Target, a BrnT family toxin from Blastochloris sulfoviridis: MYKIINHVHEFEWDEAKRLSNIEKHGVDFEDIAPAFDDEGALHIQDNRFSYGEERFIMIARYEKIILSIVYTPRGEKTRIISARAANLKERALYERS

Starting nanobody: QVQLVESGGGSVQPGESLRLSCQASGRISSFFQVAWYRQAPGKQRELVARIKFTGTLIYGDSAWGRFTISRDNTRNTVYLQMTSLNVEDTAVYYCNGGTRILSEGLEAYDYWGRGTQVTVSS

Predicted structure:
């Protein structure tokens, strides 16, 4: 079986938010794209007020930890809003089957 | 909800090509890994190809070198381009989208199309 990365899906973010996210949570948006390919990822529609744009919370494994990642679709791109280690409730949701 | 509809199947001769299409409602690239599976009479269903959220491609042994999976997000469509077809490729081909989504209290894991028949015979 061969893997060929035929990437047409790009990620974007606010650079100031990337830096603050590293400071606050120790998670760099530049590293976490593989979490989106986690077959066990759980996507939760976030209906809190955002100005006409859909937001999701994705609970997904990245390496040895479970992350909680807030993102929004932006045409052909995915905008990462925040990322942190999942809390106990979020981990329990991820592991429920 | 996501609905998946396959098309492009048919009868062809060995050595010919077909392109299968899987049309989805909603955003495939945001919610899905999308895969093609096939099942021949009397055999177990097998993975043909998968495209993941980030564009990572996975091919089964029977498909490698002959088939290409691709995605067109502007048309919400995933394709399977099949070349150098032989009689062992005769099967029903299924499109599958698999992502856990929790929306309004509902959780969904697997979406399957109805399948499209590919028949390779001389």
């Amino acid at each position: 079986m061969y893997k060929i990365i035929n990437h047409v899906h790009e990620f974007e973010w606010d650079e100031a938010k990337r830096l603050s996210n590293i400071e606050k949570h120790g998670v760099d948006f530049e590293d976490i794209a593989p979490a989106f390919d986690d077959e066990g990822a759980l996507h939760i529609q976030d209906n809190r007020f955002s100005y006409g744009e859909e937001r999701f919370i994705m609970i997904a494994r990245y390496e040895k930890i479970i992350l909680s990642i807030v993102y929004t679709p932006r045409g052909e791109k995915t905008r990462i809003i925040s990322a942190r280690a999942a809390n106990l409730k979020e981990r329990a949701l991820y592991e429920r089957s | 909800q996501v609905q998946l509809v396959e098309s492009g199947g048919g009868s062809v001769q060995p050595g010919e090509s077909l392109r299968l299409s899987c049309q989805a409602s909603g955003r495939i690239s945001s919610f899905f890994q999308v895969a093609w599976y096939r099942q021949a009479p009397g055999k177990q269903r097998e993975l043909v190809a998968r495209i993941k959220f980030t564009g990572t491609l996975i091919y089964g042994d029977s498909a490698w070198g002959r088939f290409t999976i691709s995605r067109d997000n502007t048309r919400n469509t995933v394709y399977l381009q099949m070349t150098s077809l032989n009689v062992e490729d005769t099967a029903v081909y299924y499109c599958n989208g698999g992502t856990r989504i929790l929306s309004e209290g509902l959780e969904a894991y697997d979406y399957w199309g109805r399948g499209t028949q590919v028949t390779v015979s001389s």

The site spans helix, strand and loop residues of the target. The binder's CDR2 lies against the target's F36, D37 and E39, while CDR3 pairs its backbone with the target strand at H43 and Q45 and reaches toward L93 and Y94. In CDR1, the binder's F31 rests on the target's F56. Positions are counted sequentially along each chain, without an antibody numbering scheme. All structures and binding effects here are computed, and none has been checked by experiment. Each mutant is compared with the baseline, the best design up to that point.

The first mutant combines S to F at position 30, F to W at 53, G to K at 55 and Y to F at 109, and is predicted to be very harmful. The model cannot place it reliably. Of the original residues, only F53 is well engaged, lying against the target's F36 and hydrogen bonding through its backbone to D37. A larger ring may fit poorly there, but the other substitutions could equally be responsible.

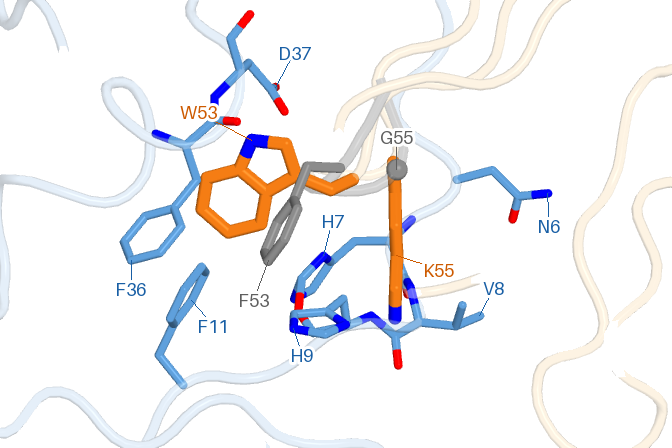
F53W and G55K overlaid on the baseline pose near target H7, F36 and D37, with old side chains gray, new ones orange and target residues blue. Only one of the repeated predictions is pictured each time, with dashes for its possible hydrogen bonds; a bond that most other predictions lack is treated as absent in the text.

Pairing F to V at position 53 with L to F at 57 is also predicted to be very harmful, and no dependable pose emerges. Valine may be too short to reach the target's F36, while the new ring at 57 replaces a leucine that only grazes the target's K3 and I4. Their effects cannot be separated.

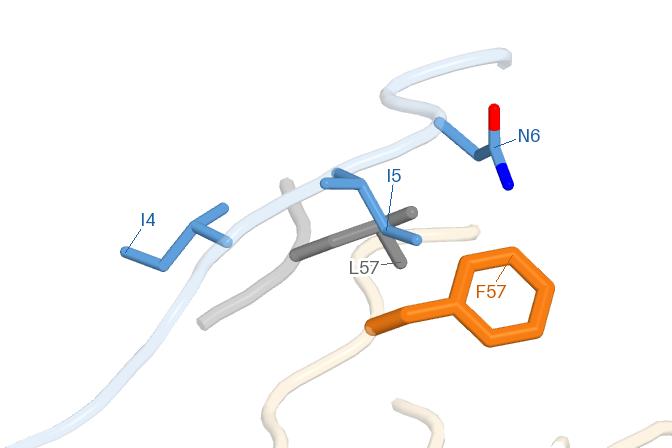
L57F beside target I4, I5 and N6.

With S to Y at position 30 and R to S at 50, the prediction is plainly harmful. Neither original residue holds a steady contact with the target, and the mutant's placement is uncertain, so the contacts do not explain the loss.

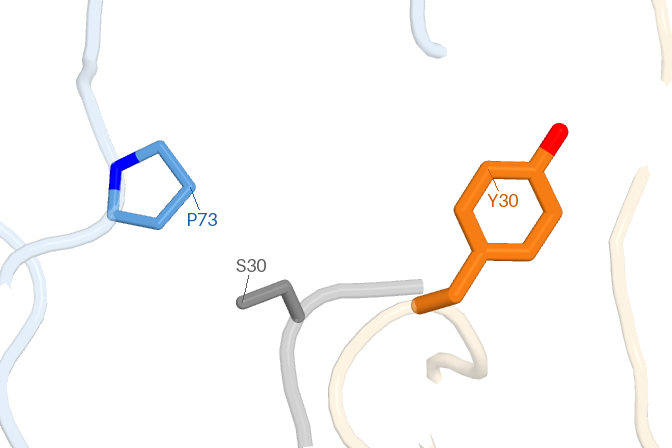
S30Y overlaid on the baseline pose near target P73.

On its own, G to W at position 55 is predicted to be very harmful. The glycine just brushes the target's I5 and H7, and with tryptophan the model finds no convincing arrangement. A broad, rigid ring may be hard to accommodate beside this target loop.

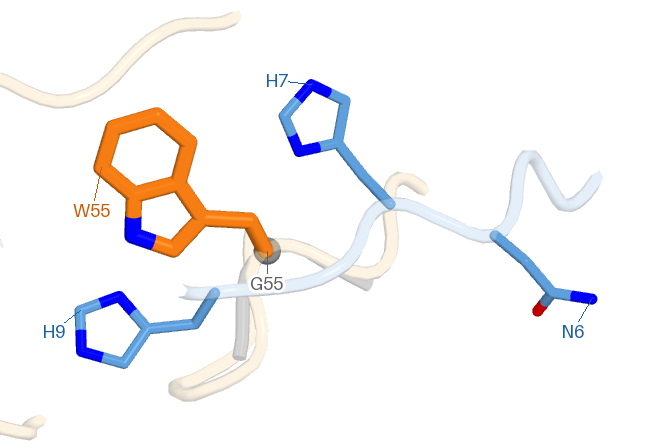
G55W with target N6, H7 and H9.

Next come G to S at position 55 and T to G at 56, together predicted to be strongly harmful. T56 lightly touches the target's I4, I5 and D37, and the mutant has no trustworthy pose. Moving the glycine along by one residue could change the shape of CDR2, though that is an inference.

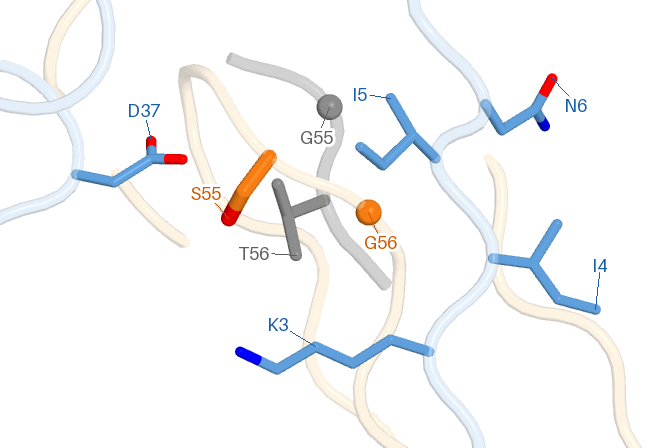
G55S and T56G overlaid on the baseline pose near target I4, I5 and D37.

The combination of F to N at position 32, G to R at 55, Y to F at 59 and I to M at 101 is predicted to be helpful. N32, replacing a ring with no steady contact, hydrogen bonds to the target's H43 and to the backbone of E39 and A41. R55 forms a salt bridge with the target's E76, plausibly because it has the reach and charge that glycine lacks. M101 settles against the target's H43 and F56, where isoleucine made only a glancing contact with L42 and H43. F59 stays as marginal as the tyrosine.

Elsewhere, the binder's R27 gains a salt bridge with the target's E54 and its S30 a backbone hydrogen bond to H43, while its L102 and S103 lose their bonds to the target's Q45. No single substitution can take the credit, and all four enter the new baseline.

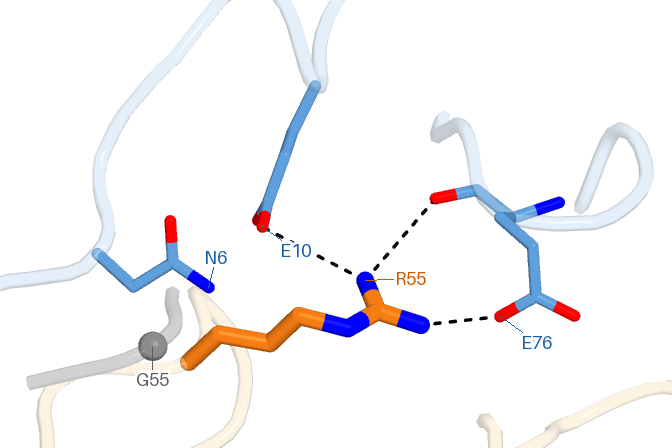
G55R with target N6, E10 and E76.

Changing L to I at position 102 is predicted to be harmless, with no clear gain. Isoleucine keeps the backbone pairing with the target's H43 and the packing against I44, and adds contact with L42. Either aliphatic shape seems to serve, as might be expected where the main chain does much of the work. The baseline keeps leucine.

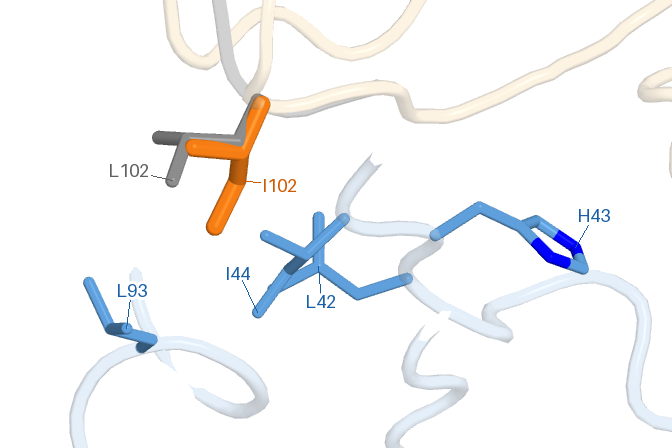
L102I among target L42, H43, I44 and L93.

A mutant with T to D at position 56 and L to Q at 106 is predicted to be very harmful, and its docking is unresolved. In the baseline, T56 hydrogen bonds to the target's D37 and L106 leans on the target's R96. Aspartate would put a negative charge beside another, and glutamine would make a nonpolar contact polar. Either could account for the result.

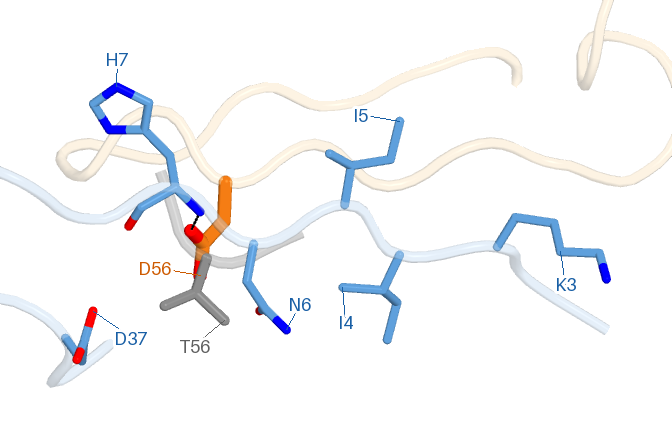
T56D near target I5, N6 and D37.

Restoring the starting residues with R to G at position 55 and M to I at 101 is predicted to be severely harmful. The pair gives up the arginine that bridges to the target's E76 and the methionine that covers H43 and F56, and the model no longer settles on a pose. At least one of them appears essential in this baseline, since N32 and F59 do not suffice without them.

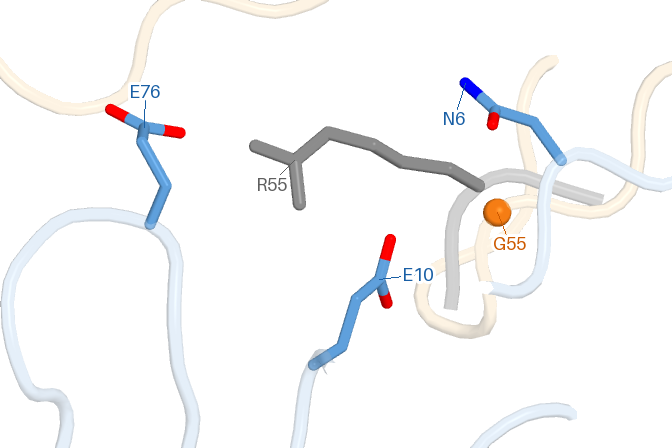
R55G overlaid on the baseline pose near target N6, E10 and E76.

Taken together, R to H at position 27, F to Y at 53, R to K at 55 and F to L at 59 are predicted to be very harmful. Several contacts nonetheless look favorable. K55 keeps the salt bridge to the target's E76, Y53 stays on F36 and trades contact with Y71 for a hydrogen bond to T78, and L59 pairs its backbone with the target's K3.

However, H27 has no hold on the target's E54, the binder's K52 lets go of the target's E39, and N32 loses its bond to the target's A41. These losses may outweigh the gains, though no one substitution is shown to be the cause.

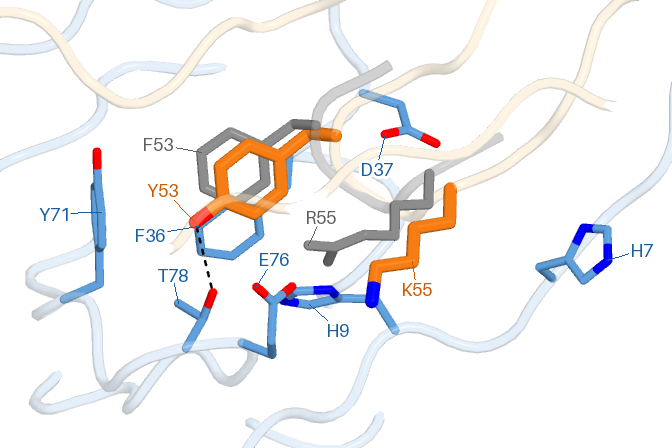
F53Y and R55K with target H7, F36, Y71, E76 and T78.

The prediction for S to K at position 29, K to N at 52, F to Y at 53 and R to S at 100 is strongly harmful, with no credible complex. The baseline's K52 forms a salt bridge with the target's E39, and its R100 hydrogen bonds to the target backbone at G40, L93, Y94 and R96. Shorter, neutral side chains probably cannot replace these contacts, but the blame cannot be divided.

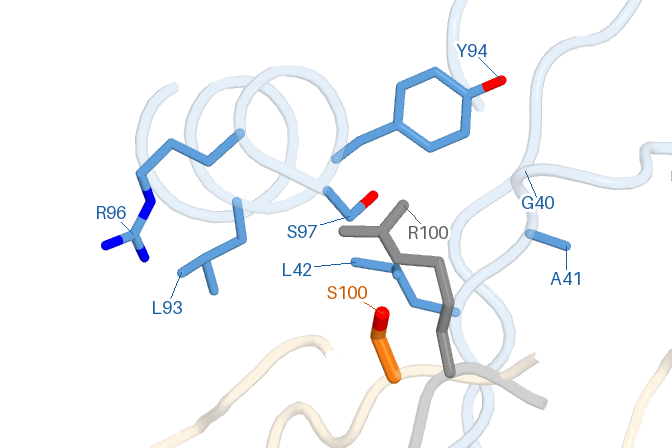
R100S with target G40, L42, L93, Y94 and R96.

Alone, R to Q at position 100 is predicted to be very harmful, leaving the binder without a defined placement. Besides its hydrogen bonds, the arginine lies along the target's G40 and L42 and pairs its main chain with H43. Its long, charged side chain ends in a group that can donate to several backbone carbonyls at once, which likely explains why glutamine is no substitute.

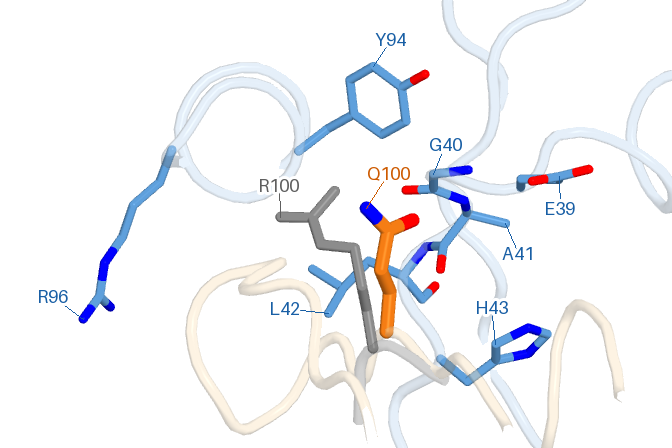
R100Q overlaid on the baseline pose near target G40, L42, H43 and Y94.

Another mutant carries K to R at position 52, T to P at 54, F to N at 59 and R to K at 100, and is predicted to be very harmful. Its pose is unreliable. The baseline's T54 bonds to the target's D37 through both backbone and side chain, and proline has neither an amide hydrogen nor a hydroxyl to offer. Lysine at 100 keeps the charge but not arginine's spread of donors, so there is more than one plausible cause.

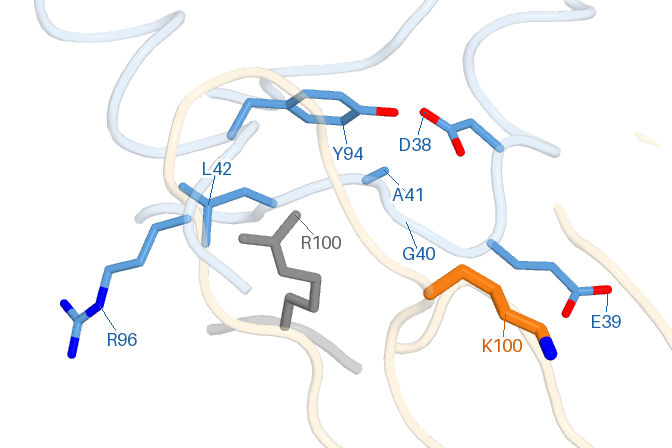
R100K overlaid on the baseline pose near target G40, L42, Y94 and R96.

F to G at position 53 with R to K at 100 is likewise predicted to be severely harmful, again without a settled pose. Glycine removes the ring that lies against the target's F36 and Y71. Because that change accompanies the lysine, the mutant does not establish whether charge alone could suffice at 100.

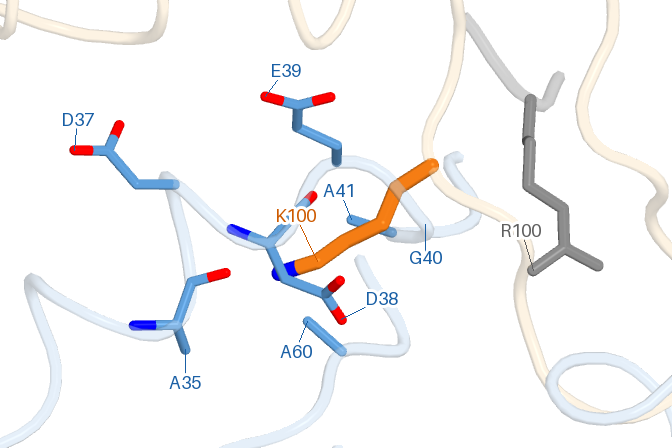
R100K overlaid on the baseline pose near target D37, E39, G40 and A41.

The single substitution I to E at position 58 is predicted to be helpful. Isoleucine only skims the target's K3, whereas glutamate packs against I4, although it also brings its charge close to the target's E39. The nearby positive K3 may make an acid welcome, but no salt bridge appears in this model, so the contacts explain the gain only in part. E58 joins the baseline.

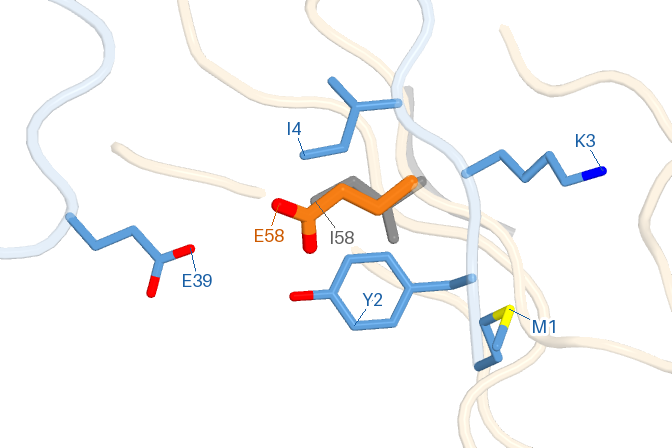
I58E with target K3, I4 and E39.

Combining S to Y at position 29, F to V at 53, T to K at 54 and L to F at 106 is predicted to be very harmful, and the model cannot position the binder with confidence. All four original residues touch the target: S29 at P73, F53 at F36, L106 at L42 and R96, and T54 among H9, F11, F36 and D37. That last space looks tight for lysine, though this mutant does not isolate it.

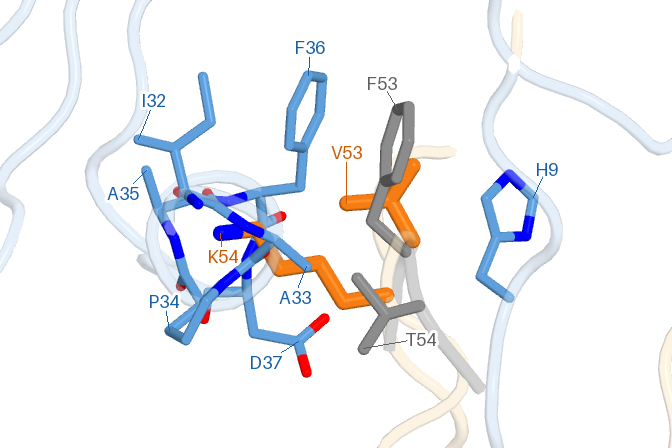
T54K and F53V overlaid on the baseline pose near target H9, F36 and D37.

Shortening Q to N at position 33 is predicted to be plainly harmful. Glutamine has no steady target contact, and asparagine only grazes the target's E39. The binder's E58 gains a salt bridge with the target's K3 and F53 reaches the target's F11, but S30 loses its backbone bond to the target's H43 and T54 leaves the target's H9. The effect seems indirect, and the baseline keeps Q33.

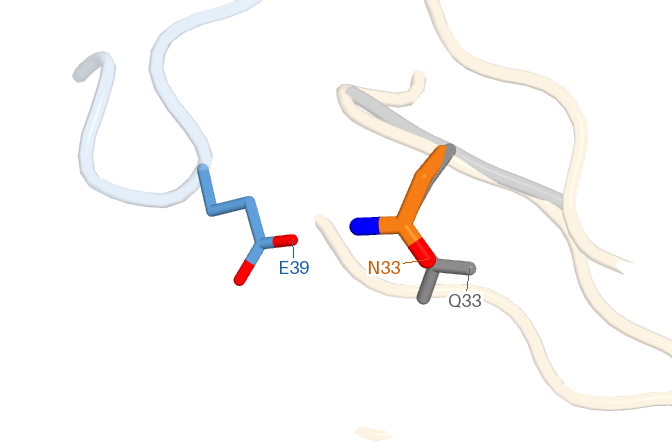
Q33N beside target E39.

When Q to N at position 33 comes with G to K at 98, the pair is predicted to be helpful. Both new residues only brush the target's E39, where their predecessors had no steady contact. The binder's E58 again bridges to the target's K3, and framework N73 now bonds to the target's G75 backbone and packs against E76. The binder's S30 loses its bond to the target's H43, and K52 its salt bridge to E39.

Since N33 alone is unfavorable, K98 makes the difference in this background. It may act through long-range attraction to the acidic loop or by shifting the binder, as its direct contact is too slight to explain the gain. Both substitutions are kept.

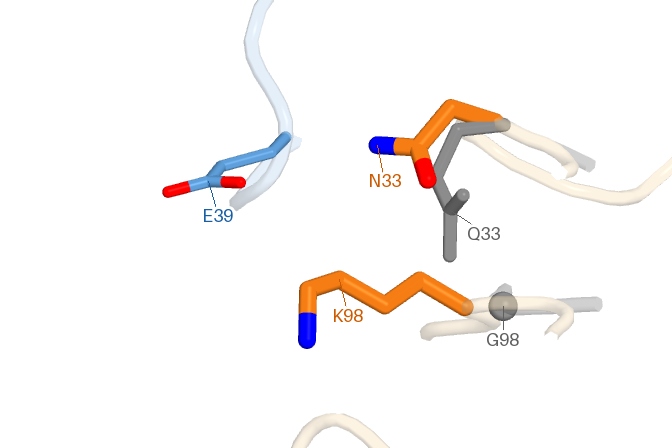
Q33N and G98K beside target E39.

This is the best design overall, predicted to be far better than the start and modelled with a confident interface: QVQLVESGGGSVQPGESLRLSCQASGRISSFNNVAWYRQAPGKQRELVARIKFTRTLEFGDSAWGRFTISRDNTRNTVYLQMTSLNVEDTAVYYCNGKTRMLSEGLEAYDYWGRGTQVTVSS

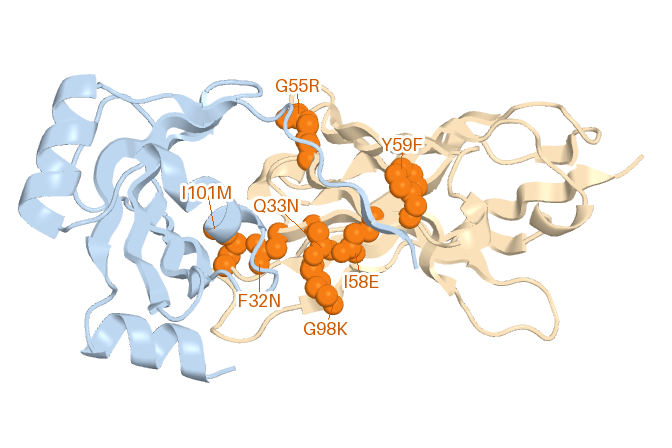
The final complex, with the target pale blue, the binder pale orange and side chains that differ from the start as orange spheres.

The predictions favor a binder that grips this target from both CDR3 and CDR2. In CDR3, the clearest preference is arginine at 100, bonding to the target backbone at G40, L93 and Y94. Beside it, methionine at 101 covers the target's H43 and F56, and leucine or isoleucine at 102 continues the strand pairing. In CDR2, the favored arrangement has phenylalanine at 53 against the target's F36, threonines at 54 and 56 bonding to D37, and arginine at 55 reaching E76, although the evidence for these comes largely from combined substitutions. Glutamate at 58 meets the target's K3, between binder residues 57 and 59, whose backbones pair with the target's N-terminal strand.

Around this core, the models favor R27 opposite the target's E54, N32 bonding to the target's E39 to H43 stretch, and K98 together with N33. They disfavor glutamine at 100, tryptophan at 55, N33 without K98, and reverting 55 and 101 together. Every mutant that alters 53 or 54 also fares badly in the predictions, so those positions are best left alone unless tested singly.